# Tuning a minibinder for a Photobacterium DUF3316 domain-containing protein

Target sequence: MKKIFLATLIFLFSSSIFAQNIGNNSDRLGDKQLKTAVMQDKSAAVVAGNNIRDNLDTLNSLELSKKLNIWRNTYNSTKLKNTSMTIDELYAQNGTVSYQAIVNVRYQYTVRESNK

Starting binder: SLAALIELLKEFAKNAHDPKLLEYYKERALRKFDEVIREGVSEEVRQRARDFRERVREIAEDIRDPKERGMEMHYFLEIAIYDLEQYLQ

A model of the two together, with the target as the first chain:
């Protein structure tokens, strides 16, 4: 009886299933709107919207993820791609006009693909 | 309750780097998520709890390297805590 044959066969399969994560990373692109308060002064809305954009440029990946509500991402993977801004005019029933800046945020992050 | 879940997740985040404590806090967090899923004040809160519960399980079970698992768990928990705290306001 040859015990050596059994040990050899077991050896051939052992290296591929250890210490591996199941799955691969993949990139995602996203968009989100961040809105200012509604303001009576258009220039105040513009300044507030640009303050949002300036703030986003200072955030690290974790802070970006919190701000943009991204939670499926791998650590430190969230990146700001660009921002743009529009100003909405809001007409009240009494005819008064107010303003709100809308900051459109484009971002990227990575997710771990899990396969079982 | 939601407040109790958030406090537990804060303790978890502080300790996710230690593999033994990660397992301990994972088990407790999954149970507390289940309480919020059953008893949450709104469907929105219940759905966030379901999503975040699944994410905790994924990180704990799919990442075998303890250092990477701890970093991924800490990162996620910081985001989840921030998100859930918005519902207490």
């Amino acid at each position: 009886m040859k015990k050596i044959f059994l040990a050899t066969l077991i050896f051939l399969f052992s290296s591929s299933i250890f210490a591996q994560n199941i799955g691969n990373n993949s990139d995602r692109l996203g968009d989100k709107q961040l809105k200012t308060a509604v303001m009576q002064d258009k220039s105040a809305a513009v300044v507030a919207g640009n303050n949002i954009r300036d703030n986003l440029d200072t955030l690290n990946s974790l802070e970006l993820s919190k701000k943009l509500n991204i939670w499926r991402n791998t650590y430190n993977s969230t990146k700001l791609k660009n921002t743009s801004m529009t100003i909405d005019e809001l007409y009240a029933q009494n005819g008064t006009v107010s303003y709100q800046a809308i900051v459109n945020v484009r971002y990227q992050y990575t997710v771990r693909e899990s396969n079982k | 309750s939601l407040a109790a879940l958030i406090e537990l997740l804060k303790e978890f985040a502080k300790n996710a780097h230690d593999p033994k404590l990660l397992e301990y806090y994972k088990e407790r967090a999954l149970r507390k998520f289940d309480e919020v899923i059953r008893e949450g004040v709104s469907e929105e809160v219940r759905q966030r709890a379901r999503d975040f519960r699944e994410r905790v399980r994924e990180i704990a079970e799919d990442i075998r390297d303890p250092k990477e698992r701890g970093m991924e768990m800490h990162y996620f928990l910081e985001i989840a805590i921030y998100d859930l705290e918005q519902y207490l306001q």

All structures and binding effects described here come from computation rather than experiment.

## Design 1

A49L + P66D + E78D + Y82W is predicted to bind far more weakly than the starting binder, which remains the current lead. Before the swaps, binder E78 touches target L62 and forms a salt bridge with target K66, against which binder Y82 also rests. Binder A49 and P66 have no steady contacts. The variant cannot be placed reliably, and no single swap can be blamed.

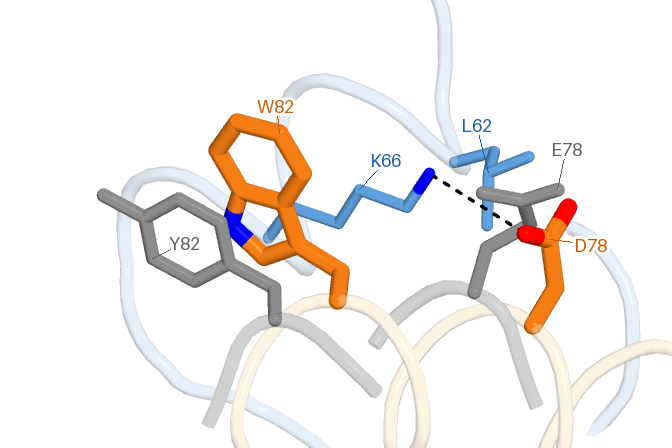
E78D + Y82W near target L62 and K66, with old side chains gray, new ones orange and target residues blue. In every panel, a dashed line is a polar contact in that particular model; the description keeps to bonds found in a majority of the models.

## Design 2

M71F + F76I + I79W + Y82K underperforms badly in silico. All four positions lie on the binder's fourth helix: M71 meets target Y75, F76 meets target W71, Y82 meets target K66, and I79 nestles among target L62, S65, I70 and W71. Tryptophan may be too bulky for that last space, but without a credible bound structure this is conjecture.

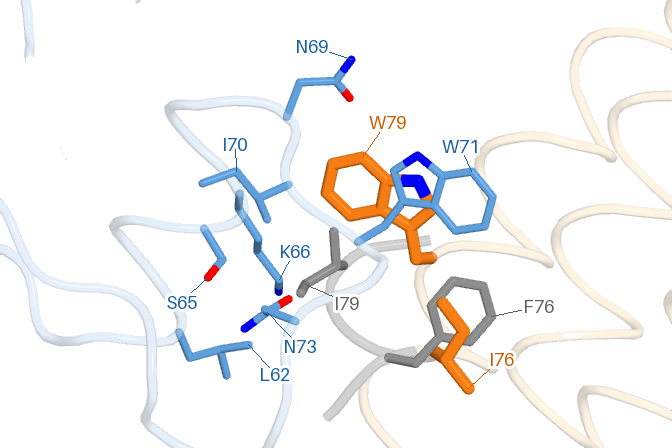
I79W + F76I beside target L62, S65, I70 and W71.

## Design 3

M71R leaves predicted binding about the same and is not kept. Both side chains lie against target Y75, so arginine's long hydrocarbon stem can probably stand in for methionine beside the ring.

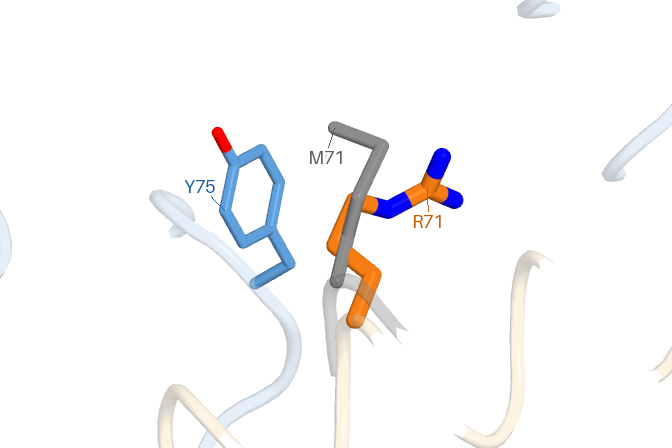
M71R next to target Y75.

## Design 4

With E78D alone, the design is expected to be a weaker binder. Aspartate still touches target L62 but loses the salt bridge to target K66, plausibly because it is one carbon shorter. Nearby, binder Y75 gains packing against target N73 and loses a hydrogen bond to the backbone of target S61. Preserving a charge does not guarantee preserving its reach.

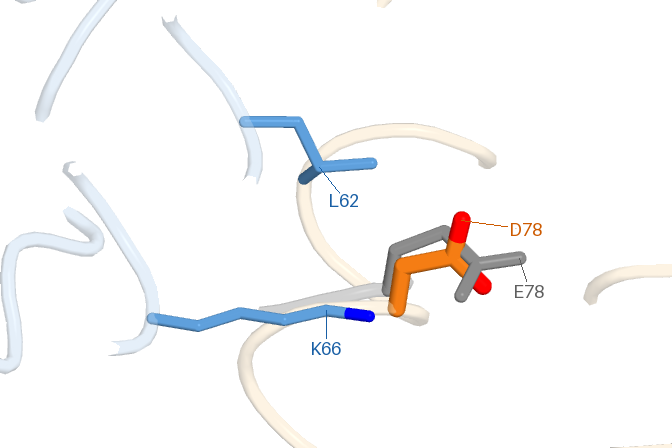
E78D with target L62 and K66.

## Design 5

E72N is predicted to bind more tightly and becomes the current lead. On the binder's fourth helix, glutamate touches target T74 and Y75 and hydrogen-bonds to the latter's backbone. Asparagine retains both interactions with target Y75 but gives up T74. No new contact explains the gain, though a neutral amide may be cheaper to pull out of water than a carboxylate.

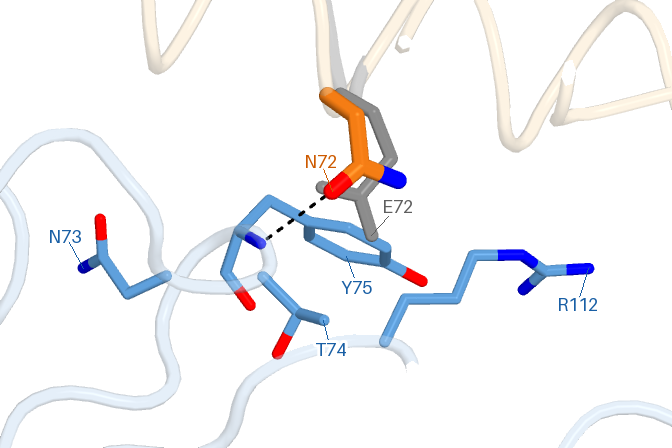
E72N among target N73, T74, Y75 and R112.

## Design 6

Adding D62E makes no appreciable difference in silico, so the current lead stands. Aspartate, on the binder's third helix, only grazes target R112. The glutamate variant makes a backbone hydrogen bond with that residue, a reminder that an added bond need not improve a prediction.

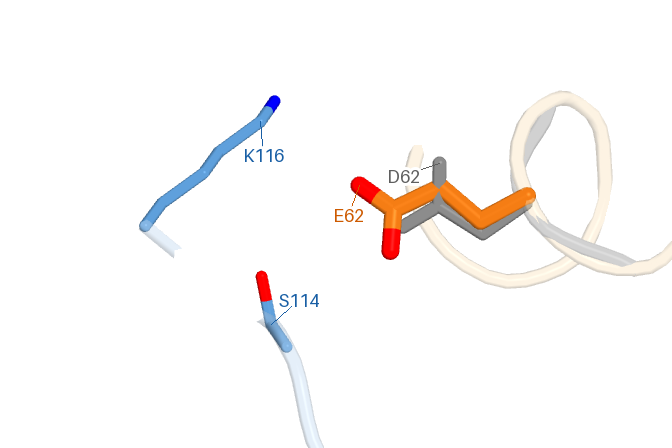
D62E near target S114 and K116.

## Design 7

K67E is expected to bind about as well as the current lead and is set aside. Neither side chain at this fourth-helix position holds a contact with the target, which probably explains why reversing the charge matters so little.

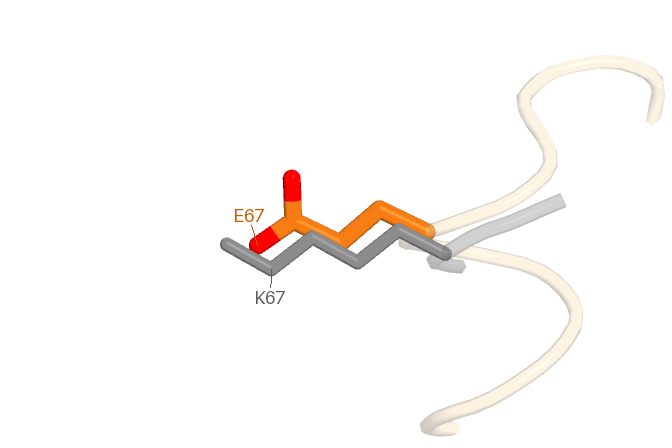
K67E, with no target residue close enough to draw.

## Design 8

The F76M design underperforms the current lead in silico. Binder F76 rests against target W71, whereas methionine hardly reaches it. Both are hydrophobic, but a flat, rigid ring likely covers tryptophan's broad surface better than a flexible chain does.

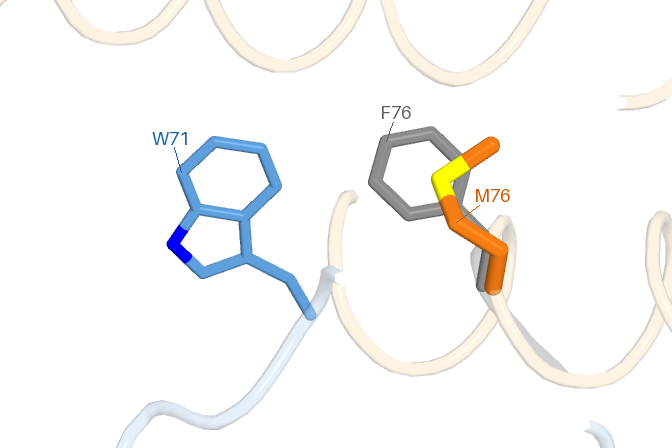
F76M beside target W71.

## Design 9

F52W + R55D + E68Y + Y75N is expected to be a much weaker binder, and no dependable complex emerges. In the current lead, binder F52 and R55 lean on target W71, and R55 hydrogen-bonds to the backbone of target W71, R72 and N73. Binder E68 pairs with target R112, while binder Y75 hydrogen-bonds to target S61, S65 and N73. The swaps put all of this at risk at once, so their costs cannot be separated.

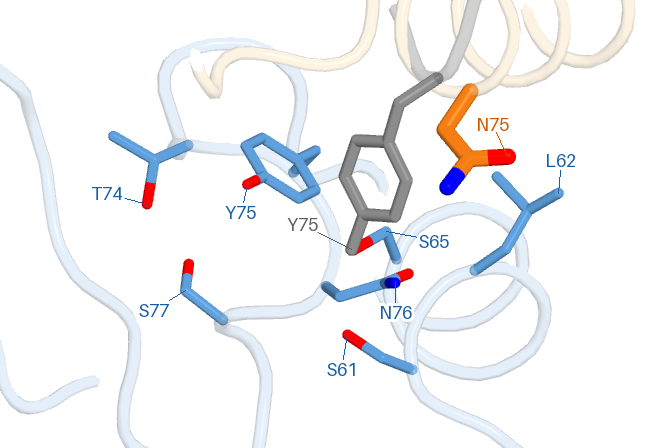
Y75N overlaid on the earlier design's pose, near target S61, L62, S65 and Y75.

## Design 10

R48I + F52L + R64Q + F76S is predicted to bind far more weakly. Binder R48 hydrogen-bonds to target N69, which isoleucine's side chain cannot do, while binder R64 lacks a steady partner. The other swaps remove both phenylalanines that meet target W71. Losing that aromatic cover is a plausible cause, although the variant's placement is too uncertain to check.

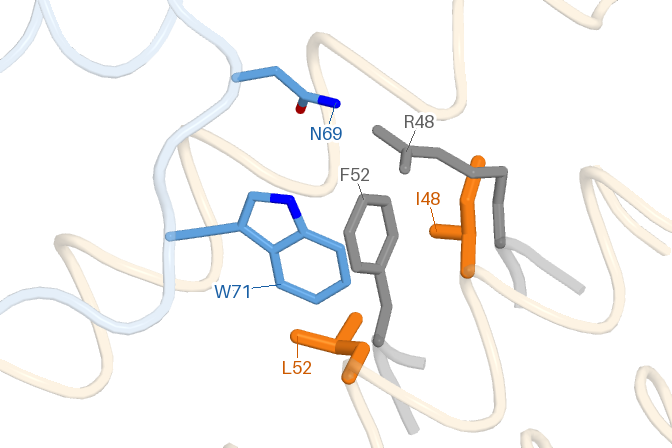
R48I + F52L with target N69 and W71.

## Design 11

L21G + D62E + M71R + D83L outperforms the current lead in silico by a wide margin, and all four swaps are carried forward alongside E72N. On the binder's fourth helix, D83 only brushes target N69, but leucine settles against both N69 and target W71. Binder G21, like the leucine before it, has no steady contact, E62 grazes target S114, and R71 maintains contact with target Y75. Binder I79 loses target I70.

Replacing a charge with a hydrophobic side chain beside tryptophan is the likeliest explanation, since D62E and M71R each changed little alone. However, no design isolates D83L or L21G.

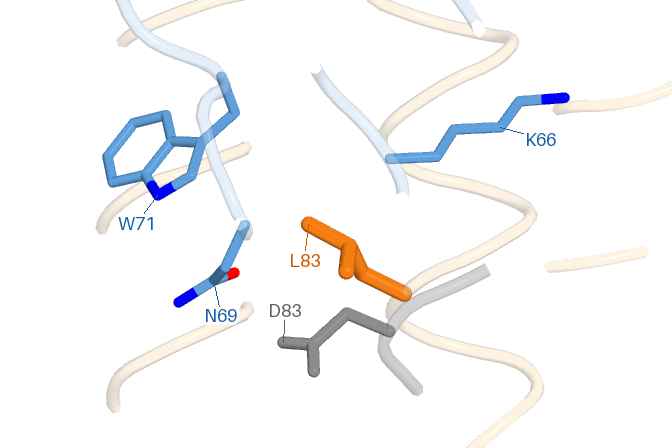
D83L near target K66, N69 and W71.

## Design 12

With F52D + Y75F + F76L + L83F, predicted binding is far weaker, and the model finds no trustworthy arrangement. Binder F52, F76 and L83 all touch target W71 in the current lead, so the swaps reshape that cluster and introduce a charge, which is probably costly. Binder Y75 also loses its hydrogen-bonding hydroxyl, but its share of the loss is unknown.

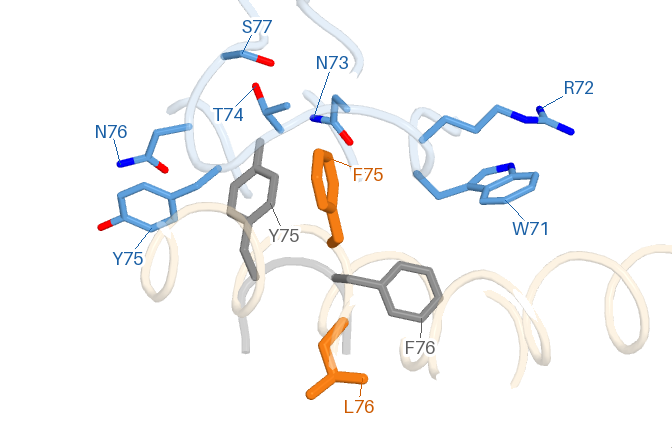
Y75F + F76L overlaid on the earlier design's pose, beside target W71, N73 and Y75.

## Design 13

A4S + E7R + H17Y + L83M performs on a par with the current lead in silico and is not adopted. The first three positions make no lasting target contact before or after. Methionine touches target N69 and W71 as leucine does, suggesting that either suits this spot. Binder I79 regains target I70, and binder E78 regains a salt bridge to target K66 that the current lead lacks, without net benefit.

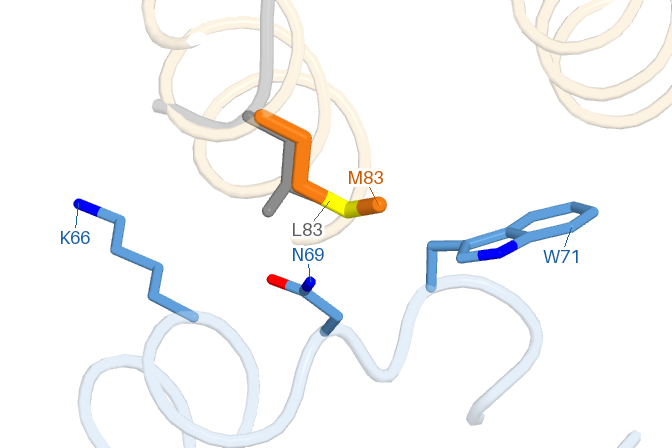
L83M beside target K66, N69 and W71.

## Design 14

Y82Q is predicted to bind more weakly. Glutamine still contacts target K66 from the fourth helix, and binder E78 even recovers its salt bridge to that lysine, so the contacts alone do not explain the decline. Perhaps tyrosine's ring offers a better surface for lysine's long side chain.

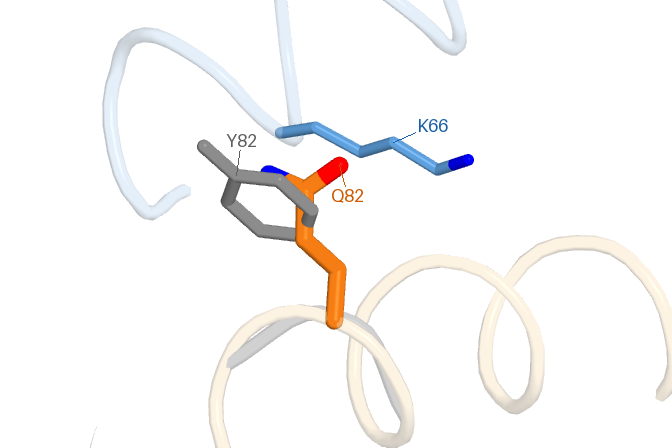
Y82Q next to target K66, with the old binder overlaid on the new pose.

## Design 15

For L30Y + R55E + N72E + Y75F, expected binding is roughly unchanged, and the current lead stays. Binder E55 retains target W71 but gives up arginine's backbone hydrogen bonds and its contact with target R72. Binder F75 keeps much of tyrosine's packing but none of its hydrogen bonds. Meanwhile, binder E55 and E72 each form a salt bridge with target R112, which may offset those losses. Binder position 30 has no steady contact either way.

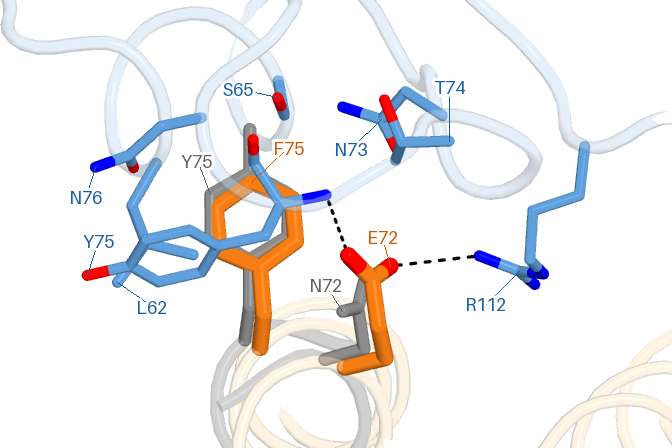
Y75F + N72E among target L62, T74, Y75 and R112.

## Design 16

F52Y + E62N + Y75I + E78Q underperforms heavily in silico and yields no reliable bound model. In the current lead, binder F52 meets target W71, E62 skims target S114, and E78 touches target L62. Binder Y75 spans target S61 and L62 and the loop from N73 to N76. Short, branched isoleucine may fail to bridge that surface, though the other swaps could also contribute.

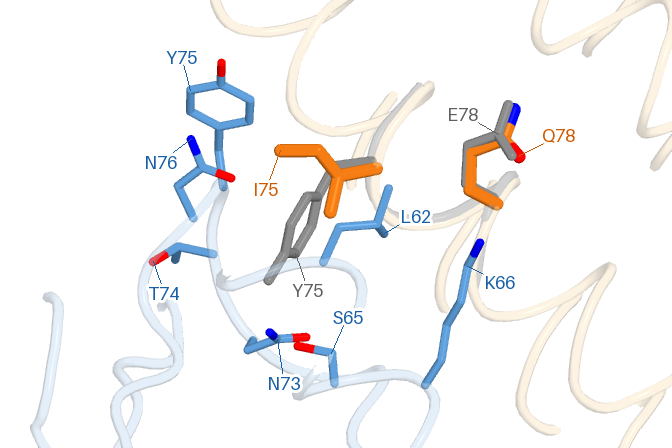
Y75I + E78Q overlaid on the earlier design's pose, near target L62, S65, K66 and Y75.

## What this target wants from a binder

The best overall is design 11, which carries L21G + D62E + M71R + E72N + D83L and is predicted to bind far more tightly than the starting binder, with a confidently modelled interface.

Final sequence: SLAALIELLKEFAKNAHDPKGLEYYKERALRKFDEVIREGVSEEVRQRARDFRERVREIAEEIRDPKERGRNMHYFLEIAIYLLEQYLQ

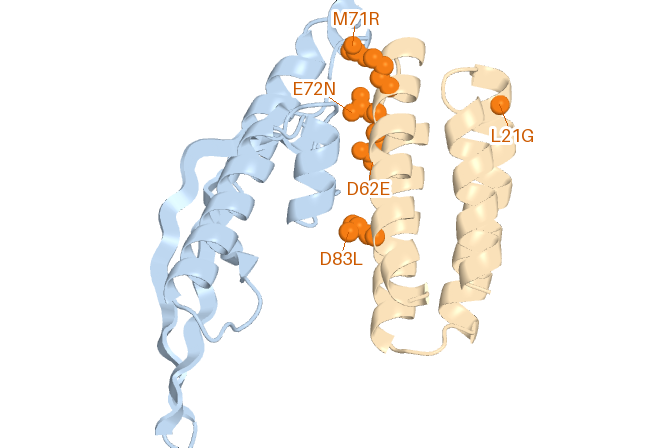
The whole final complex, with the target pale blue, the binder pale orange and side chains that differ from the start as orange spheres.

The predictions favor hydrophobic cover around target W71, supplied by binder F52, F76, I79 and L83. Phenylalanine does better than methionine at position 76, whereas position 83 appears to accept leucine or methionine. Along the target helix bearing L62 and K66, they prefer binder E78 to aspartate and Y82 to glutamine, although the final design manages without the E78 salt bridge.

Against the target loop, the models favor neutral asparagine at binder position 72, a long side chain such as methionine or arginine at 71, and probably an aromatic ring at 75. Binder R48, R55 and Y75 supply hydrogen bonds, but those of R55 and Y75 seem replaceable when salt bridges to target R112 form instead.

The predictions argue against shortening binder E78, removing the rings at 76 or 82, and remodelling several central contacts together. Every combination that alters binder F52 or F76 fares far worse, though each includes other swaps.